# Designing a minibinder against RelE

A proline, set in a loop just after two arginines, marked the binding site on our target, the bacterial addiction module toxin RelE. Nothing here was measured: every structure and every outcome was computed.

The target sequence: MPKIPVVFYRESDGTAPVLDWLDALPAKAQDKCRIKIERLYELGHELRRPEADLLRDGIYELRIGLQGMNYRILYFFHGRTAAVLAHGLVKERVVPSREIELALTRKRRFEQDPERHTYEET

The starting binder, 90 residues long: QPYSFEELVDFAMEQLRDDPAFPSEEEREEAKRKAKEFVREKGEELTEADLGRYLLKNLNLTPEQAYNALMFLPDREAEELVDEYERERQ

Structure prediction before any mutation:
């Protein structure tokens, strides 16, 4: 299975919205989300339904259910070199279009300057 | 390429893991075994919606749990099945 690096999108000011979102989740939800992110690393482009799905315009979602909560992490691929985590949310029925548009905006910014918008862990 | 229906059962039951309203790990595992038996008995005619309906009918789930269990379906289809199930129970 071809692994792909998973990176967190960062804003120009250095904040990483998915990392901040994960840190705000209850501990069990954060743990389960990170397990699913590891699955994305392990499977790369081969991760598919039911664990992930294409929404539109190159934005995919990771699907995480826990204790009646429905978590989604929106991501996109940068060629074959990275999977980029763009936006995290708690979904009620469907992912609202504005959440997909946010991920698309981040995708466009990332593609214009990948190094500027890649969160670097220490 | 789609997962097998037994893999969908595994996925659905994993979304319900650690739910305090679900009685126990043993009961979750038994429900998983029974769902896989249903899958084997239906054979080639089974659809993802059929599996979804089986799970709703047999697991006594809250609406929120139902959405977790049906997460293998596209969101619109899961919503339609849960709405149908809720109407039939009222």
């Amino acid at each position: 299975m071809p692994k792909i690096p998973v990176v967190f999108y960062r804003e120009s000011d250095g904040t990483a919205p998915v990392l901040d979102w994960l840190d705000a989740l209850p501990a069990k939800a954060q743990d389960k989300c990170r397990i699913k992110i590891e699955r994305l690393y392990e499977l790369g482009h081969e991760l598919r339904r039911p664990e992930a799905d294409l929404l539109r315009d190159g934005i995919y979602e990771l699907r995480i259910g826990l204790q009646g909560m429905n978590y989604r992490i929106l991501y996109f691929f940068h060629g074959r070199t990275a999977a980029v985590l763009a936006h995290g949310l708690v979904k009620e029925r469907v992912v609202p279009s504005r959440e997909i548009e946010l991920a698309l905006t981040r995708k466009r910014r990332f593609e214009q300057d990948p190094e500027r918008h890649t969160y670097e862990e220490t | 390429q789609p997962y097998s229906f037994e893999e969908l059962v595994d996925f659905a039951m994993e979304q319900l893991r650690d739910d305090p309203a679900f009685p126990s790990e043993e009961e979750r595992e038994e429900a998983k075994r029974k769902a896989k038996e249903f899958v084997r008995e239906k054979g080639e005619e089974l659809t993802e919606a059929d599996l979804g309906r089986y799970l709703l009918k047999n697991l006594n789930l809250t609406p929120e749990q139902a959405y977790n269990a049906l997460m293998f379906l596209p969101d619109r289809e899961a919503e339609e099945l849960v709405d149908e199930y809720e109407r039939e129970r009222q």

That proline was target P50, and binder Y3, L8, F11 and F72 gathered around it. Binder N68 and M71 lay along target R63 to N70, while acidic binder residues paired with target R49, R72, K91 and R93. Each candidate was built on, and compared with, the best design so far, which we call the template.

1. After M71Y+L73H, the binder showed a large loss in predicted affinity. In the template, loop residue M71 rested against target R63, I64, G65 and N70, whereas L73 only grazed target R49 and R63. The candidate could not be placed reliably. The rings may have crowded this loop, but neither substitution was tested alone.

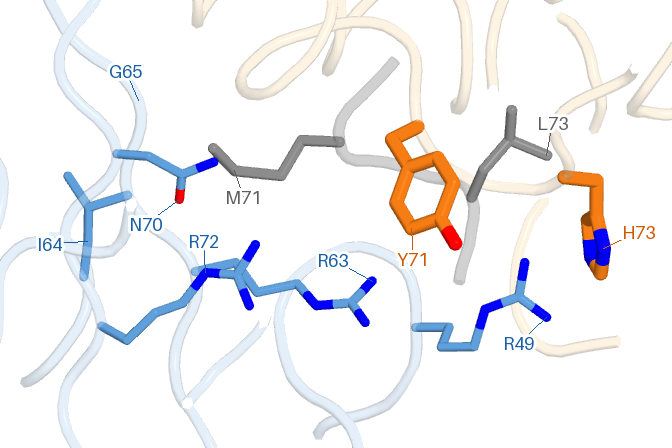
M71Y+L73H laid onto the template's pose, with old side chains gray, new ones orange, and target residues including R49, R63 and N70 blue. Each close-up shows one of several predicted models, with close polar atoms joined by dashes; a bond that most other predictions lack is treated as absent in the text.

2. For E48D+N68D, the prediction was a steep decline from the template. Binder E48, in helix 3, had formed a salt bridge with target R49, and N68, in helix 4, had hydrogen-bonded to the backbone of target M69. No dependable complex emerged. Aspartate has less reach than glutamate and lacks asparagine's donor group, so either contact could have suffered.

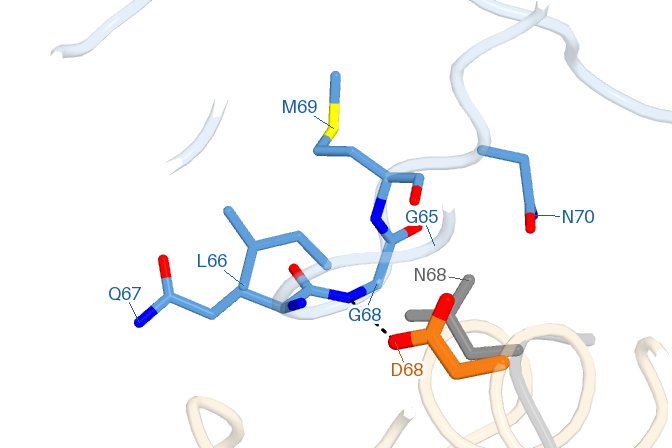
N68D beside target G65 through N70.

3. Introducing D18R+P20Y sharply decreased predicted affinity. Binder D18, in helix 1, had bonded through its backbone to target Q67, while loop residue P20 had no lasting partner. The binding mode became uncertain, perhaps because the charge reversal put an arginine near the target's lysines.

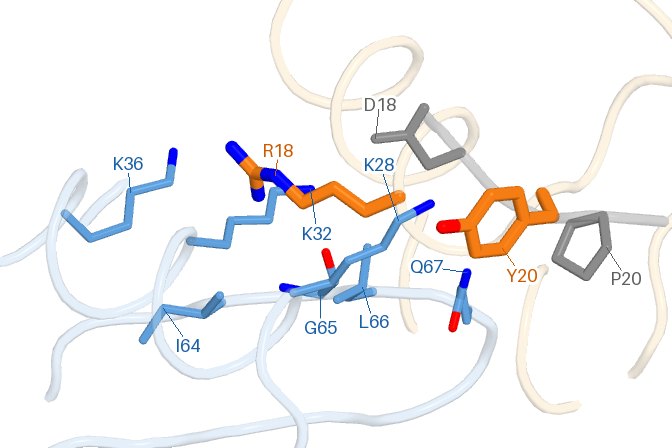
D18R+P20Y laid onto the template's pose, with target K28, K32, K36 and Q67.

4. After E48D+N68F, modelled affinity fell far below the template's, and no convincing pose was found. Phenylalanine could not supply the side-chain hydrogen bond from binder N68 to target M69. However, the acid facing target R49 was again shortened, so the blame could not be assigned.

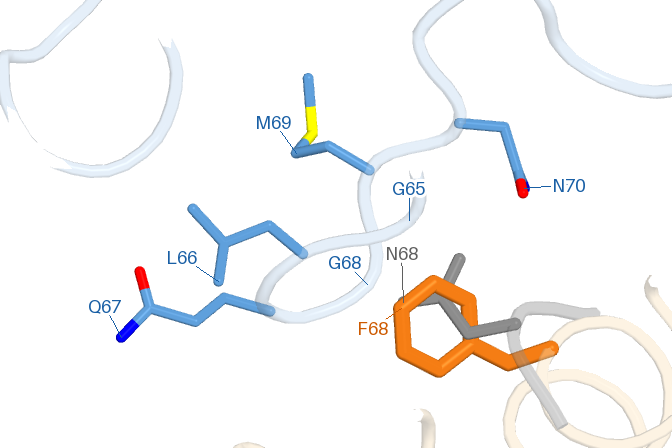
N68F with target G65, G68, M69 and N70.

5. The prediction for M71Q was a large decline. Methionine had packed along target R63 to G65 and against N70, and with glutamine the binder found no reliable placement. Trading a greasy side chain for an amide apparently cost too much in this particular template.

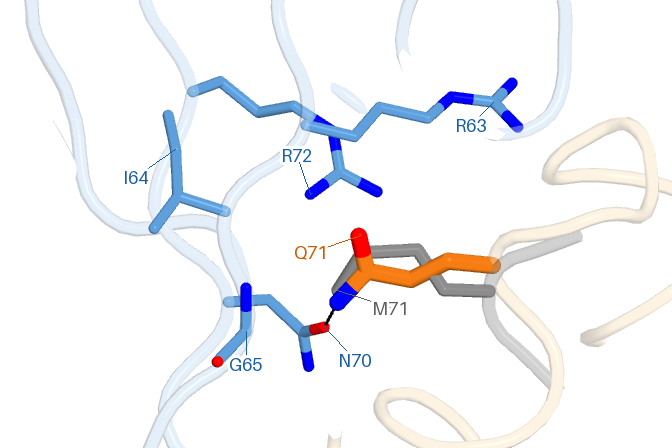
M71Q with target R63, I64, G65 and N70.

6. Introducing E64G increased predicted affinity. The glutamate, in binder helix 4, had leaned on target G68, which the glycine hardly reached. Meanwhile, binder D19 gained a hydrogen bond to the backbone of that same G68. Removing the side chain plausibly gave the target loop room to settle. This candidate became the template.

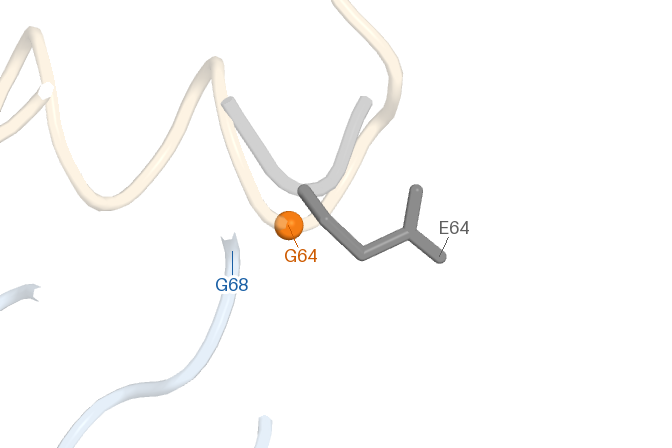
E64G opposite target G68.

7. After E41R+M71Q, the binder showed a gain in predicted affinity. Position 41, in helix 2, had no steady target contact before or after. Q71 kept the backbone bond to target R63 and added hydrogen bonds to the backbones of target P50 and G65. Binder Q15 switched from target G65 to K32, while E14 and D19 lost their hydrogen bonds to the target. Why M71Q fared differently this time was unresolved, since G64, R41 or both could have mattered. Both substitutions were carried forward.

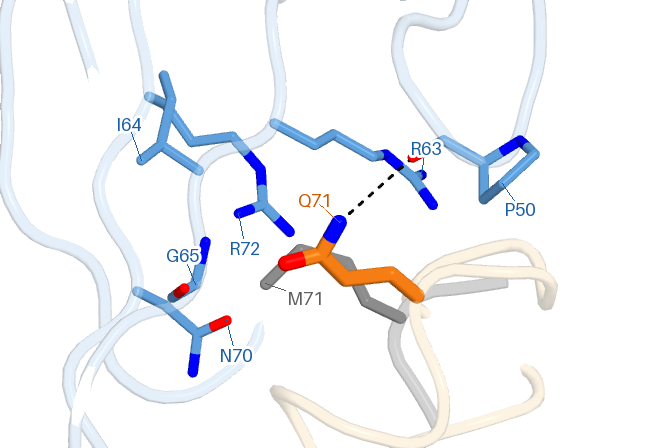
M71Q with target P50, R63 and G65.

8. For N68D+P74R, the computed result was a steep drop from the template. Binder N68 had been bonding to target N70 and the backbones of G68 and M69, and loop residue P74 had rested on target R49. No trustworthy pose remained. Losing the amide donor, or setting arginine against arginine, could each have explained it.

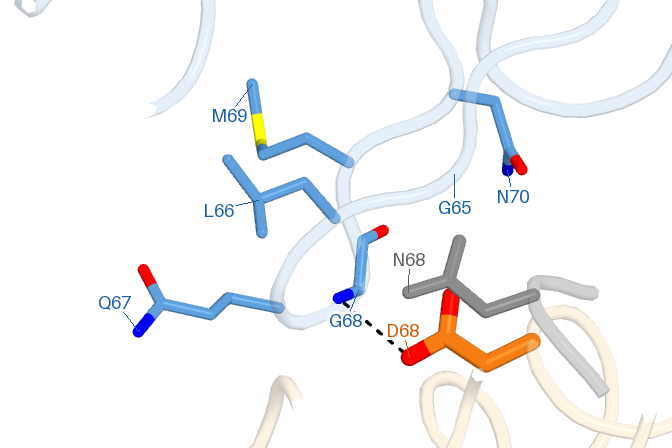
N68D with target G68, M69 and N70.

9. Introducing Q15M+G64E greatly decreased predicted affinity and left the binding mode undefined. Methionine could not replace the hydrogen bond from Q15, in binder helix 1, to target K32. The other substitution restored the glutamate beside target G68, undoing an earlier gain, so both may have contributed.

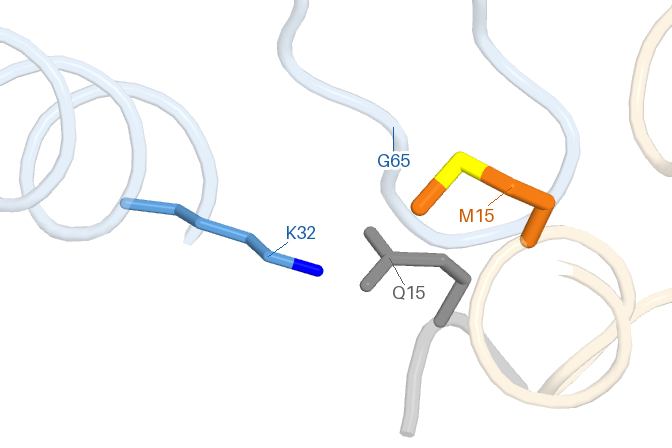
Q15M with target K32 and G65.

10. After R76M, the binder showed a large loss in modelled affinity. Either side chain, in helix 5, merely brushed target V94, so local contacts did not explain it. Elsewhere some contacts formed, but binder Q15, Q71 and D75 lost polar links to target K32, G65 and R63, respectively. The arginine may have supported the interface indirectly.

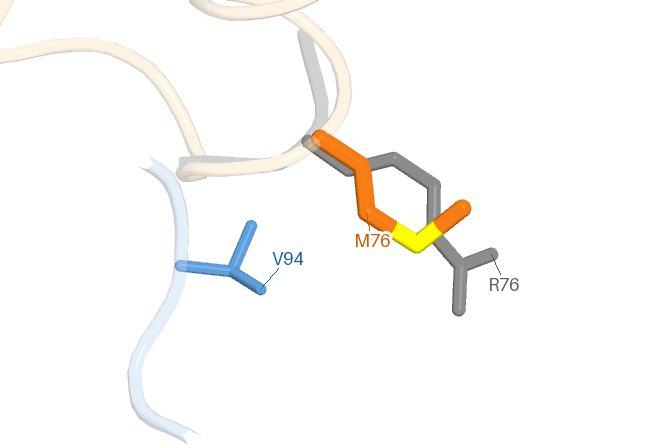
R76M near target V94.

11. The prediction for F11Y+P20G was an improvement over the template. In helix 1, Y11 kept phenylalanine's packing on target P50, also met E51, and hydrogen-bonded to K36. Tyrosine seemed suited to a spot where a proline adjoined charged groups. Binder D18 gained a salt bridge to target K32 and Q15 regained target G65, though some contacts with target Q67 and G68 lapsed. Position 20 still lacked a partner, but added flexibility there might have helped. Both substitutions entered the template.

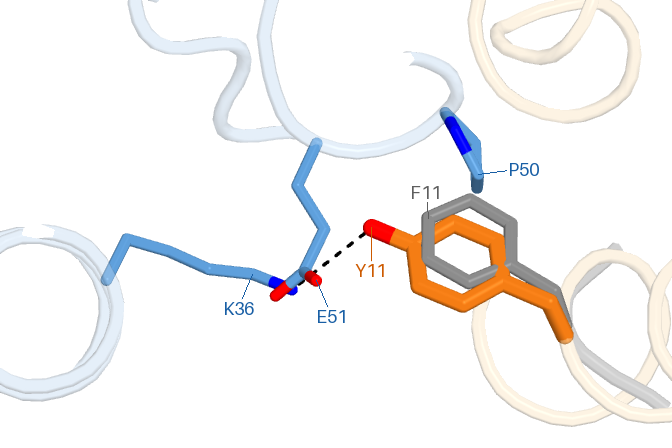
F11Y with target K36, P50 and E51.

12. Introducing K57R+F72L raised predicted affinity. Position 57, in helix 3, remained without a regular target contact, and loop residue L72 preserved phenylalanine's backbone hydrogen bond to target R49. The only new contact was binder Y67 against target R93, which left the gain largely unexplained. Both substitutions were kept.

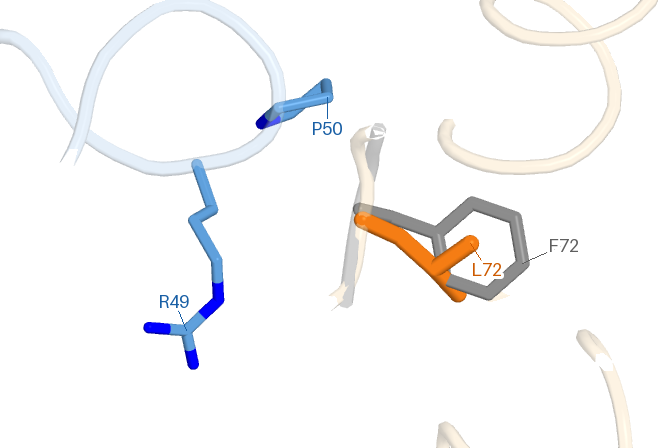
F72L beside target R49 and P50.

13. After L73E, the binder suffered a large predicted loss in affinity. This loop leucine had bonded through its backbone to target R63, and the candidate had no well-defined pose. Together with the earlier candidate carrying histidine here, this suggested that a hydrophobic side chain held the loop in shape. Target D53 and E61 might also have repelled the glutamate.

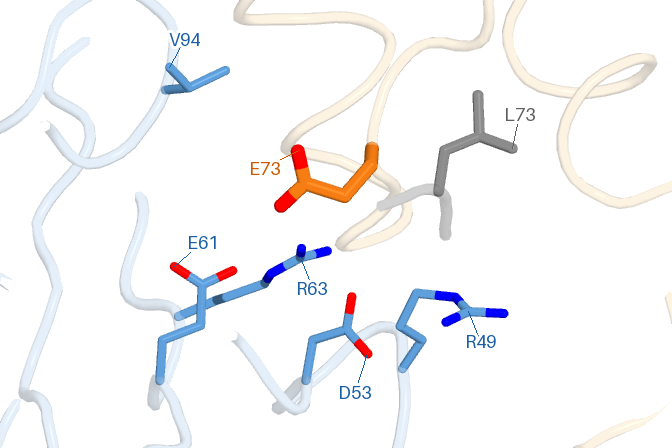
L73E laid onto the template's pose, with target D53, E61 and R63.

14. For Q15V+D19L, the prediction was a severe decline. In the template's helix 1, Q15 hydrogen-bonded to target K32 and G65, and D19 by then bonded to the backbones of target Q67 and G68. Neither hydrocarbon side chain could do this, which probably explained why no credible complex was obtained.

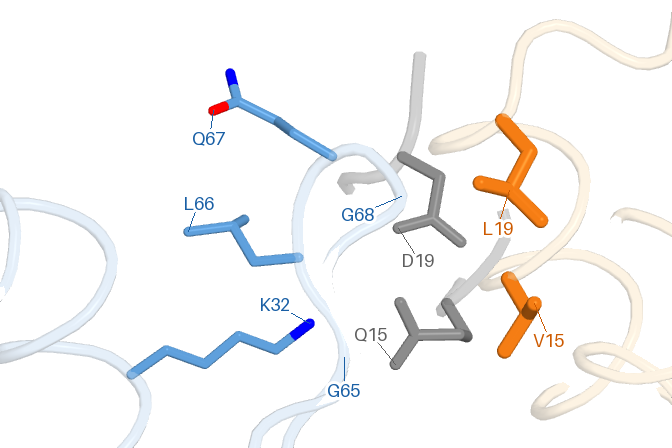
Q15V+D19L with target K32, G65, Q67 and G68.

15. Introducing D19N greatly reduced computed affinity. Asparagine is nearly the size of aspartate, yet the binder's placement became uncertain. The backbone of target Q67 and G68 likely favored a charged acceptor with both oxygens available, which neither asparagine nor leucine offered.

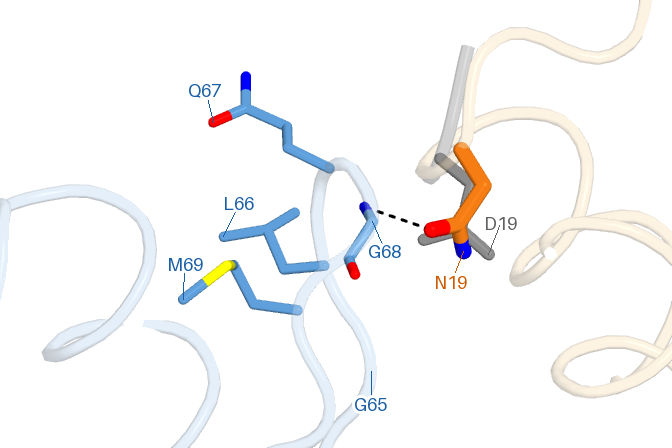
D19N near target Q67 and G68.

16. After L8V, predicted affinity was far below the template's. Leucine, in helix 1, had reached target P50, but the shorter valine made no sustained contact. Binder Y3 also slipped off target R49, although D75 gained packing on target K91. Leucine's extra length apparently helped hold the cluster around the proline together.

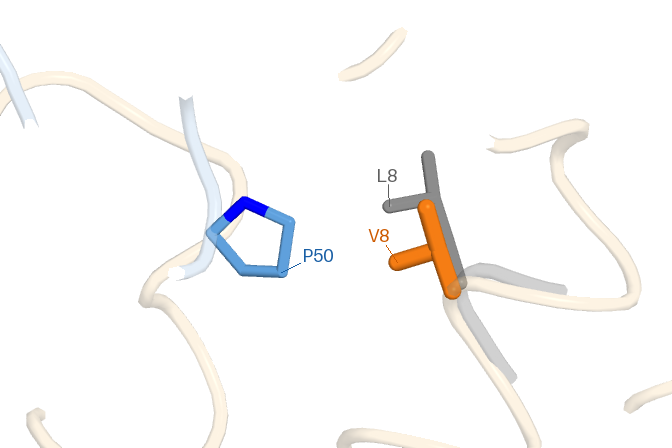
L8V opposite target P50.

The best design was therefore candidate 12, carrying F11Y+P20G+E41R+K57R+E64G+M71Q+F72L, and it was predicted to bind far better than the starting binder.

Its sequence: QPYSFEELVDYAMEQLRDDGAFPSEEEREEAKRKAKEFVRRKGEELTEADLGRYLLRNLNLTPGQAYNALQLLPDREAEELVDEYERERQ

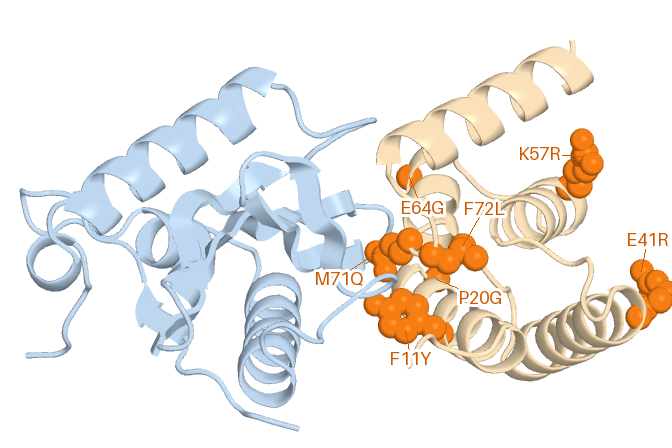
The final complex, with the target pale blue, the binder pale orange and the substituted side chains as orange spheres.

So what did RelE want from a binder? Around target P50, the predictions favored aromatic and aliphatic packing from binder Y3, L8 and Y11, with the tyrosines also bonding to target E51 and K36. Along target G65 to N70, they favored polar partners for the backbone, namely binder Q15, D19 and N68, with glycine at position 64. The binder loop from Q71 to L73 held target R49 and R63 through backbone bonds. Acidic binder D18, E48, D75, E79 and D83 met the target's lysines and arginines, although none was tested alone.

The predictions argued most directly against shortening binder L8, neutralizing D19, putting an acid at L73 or replacing R76 with methionine. Paired substitutions also cautioned against losing the amides at positions 15 and 68. Glutamine at 71 was favored only alongside G64 and R41, so it should not be assumed to help on its own.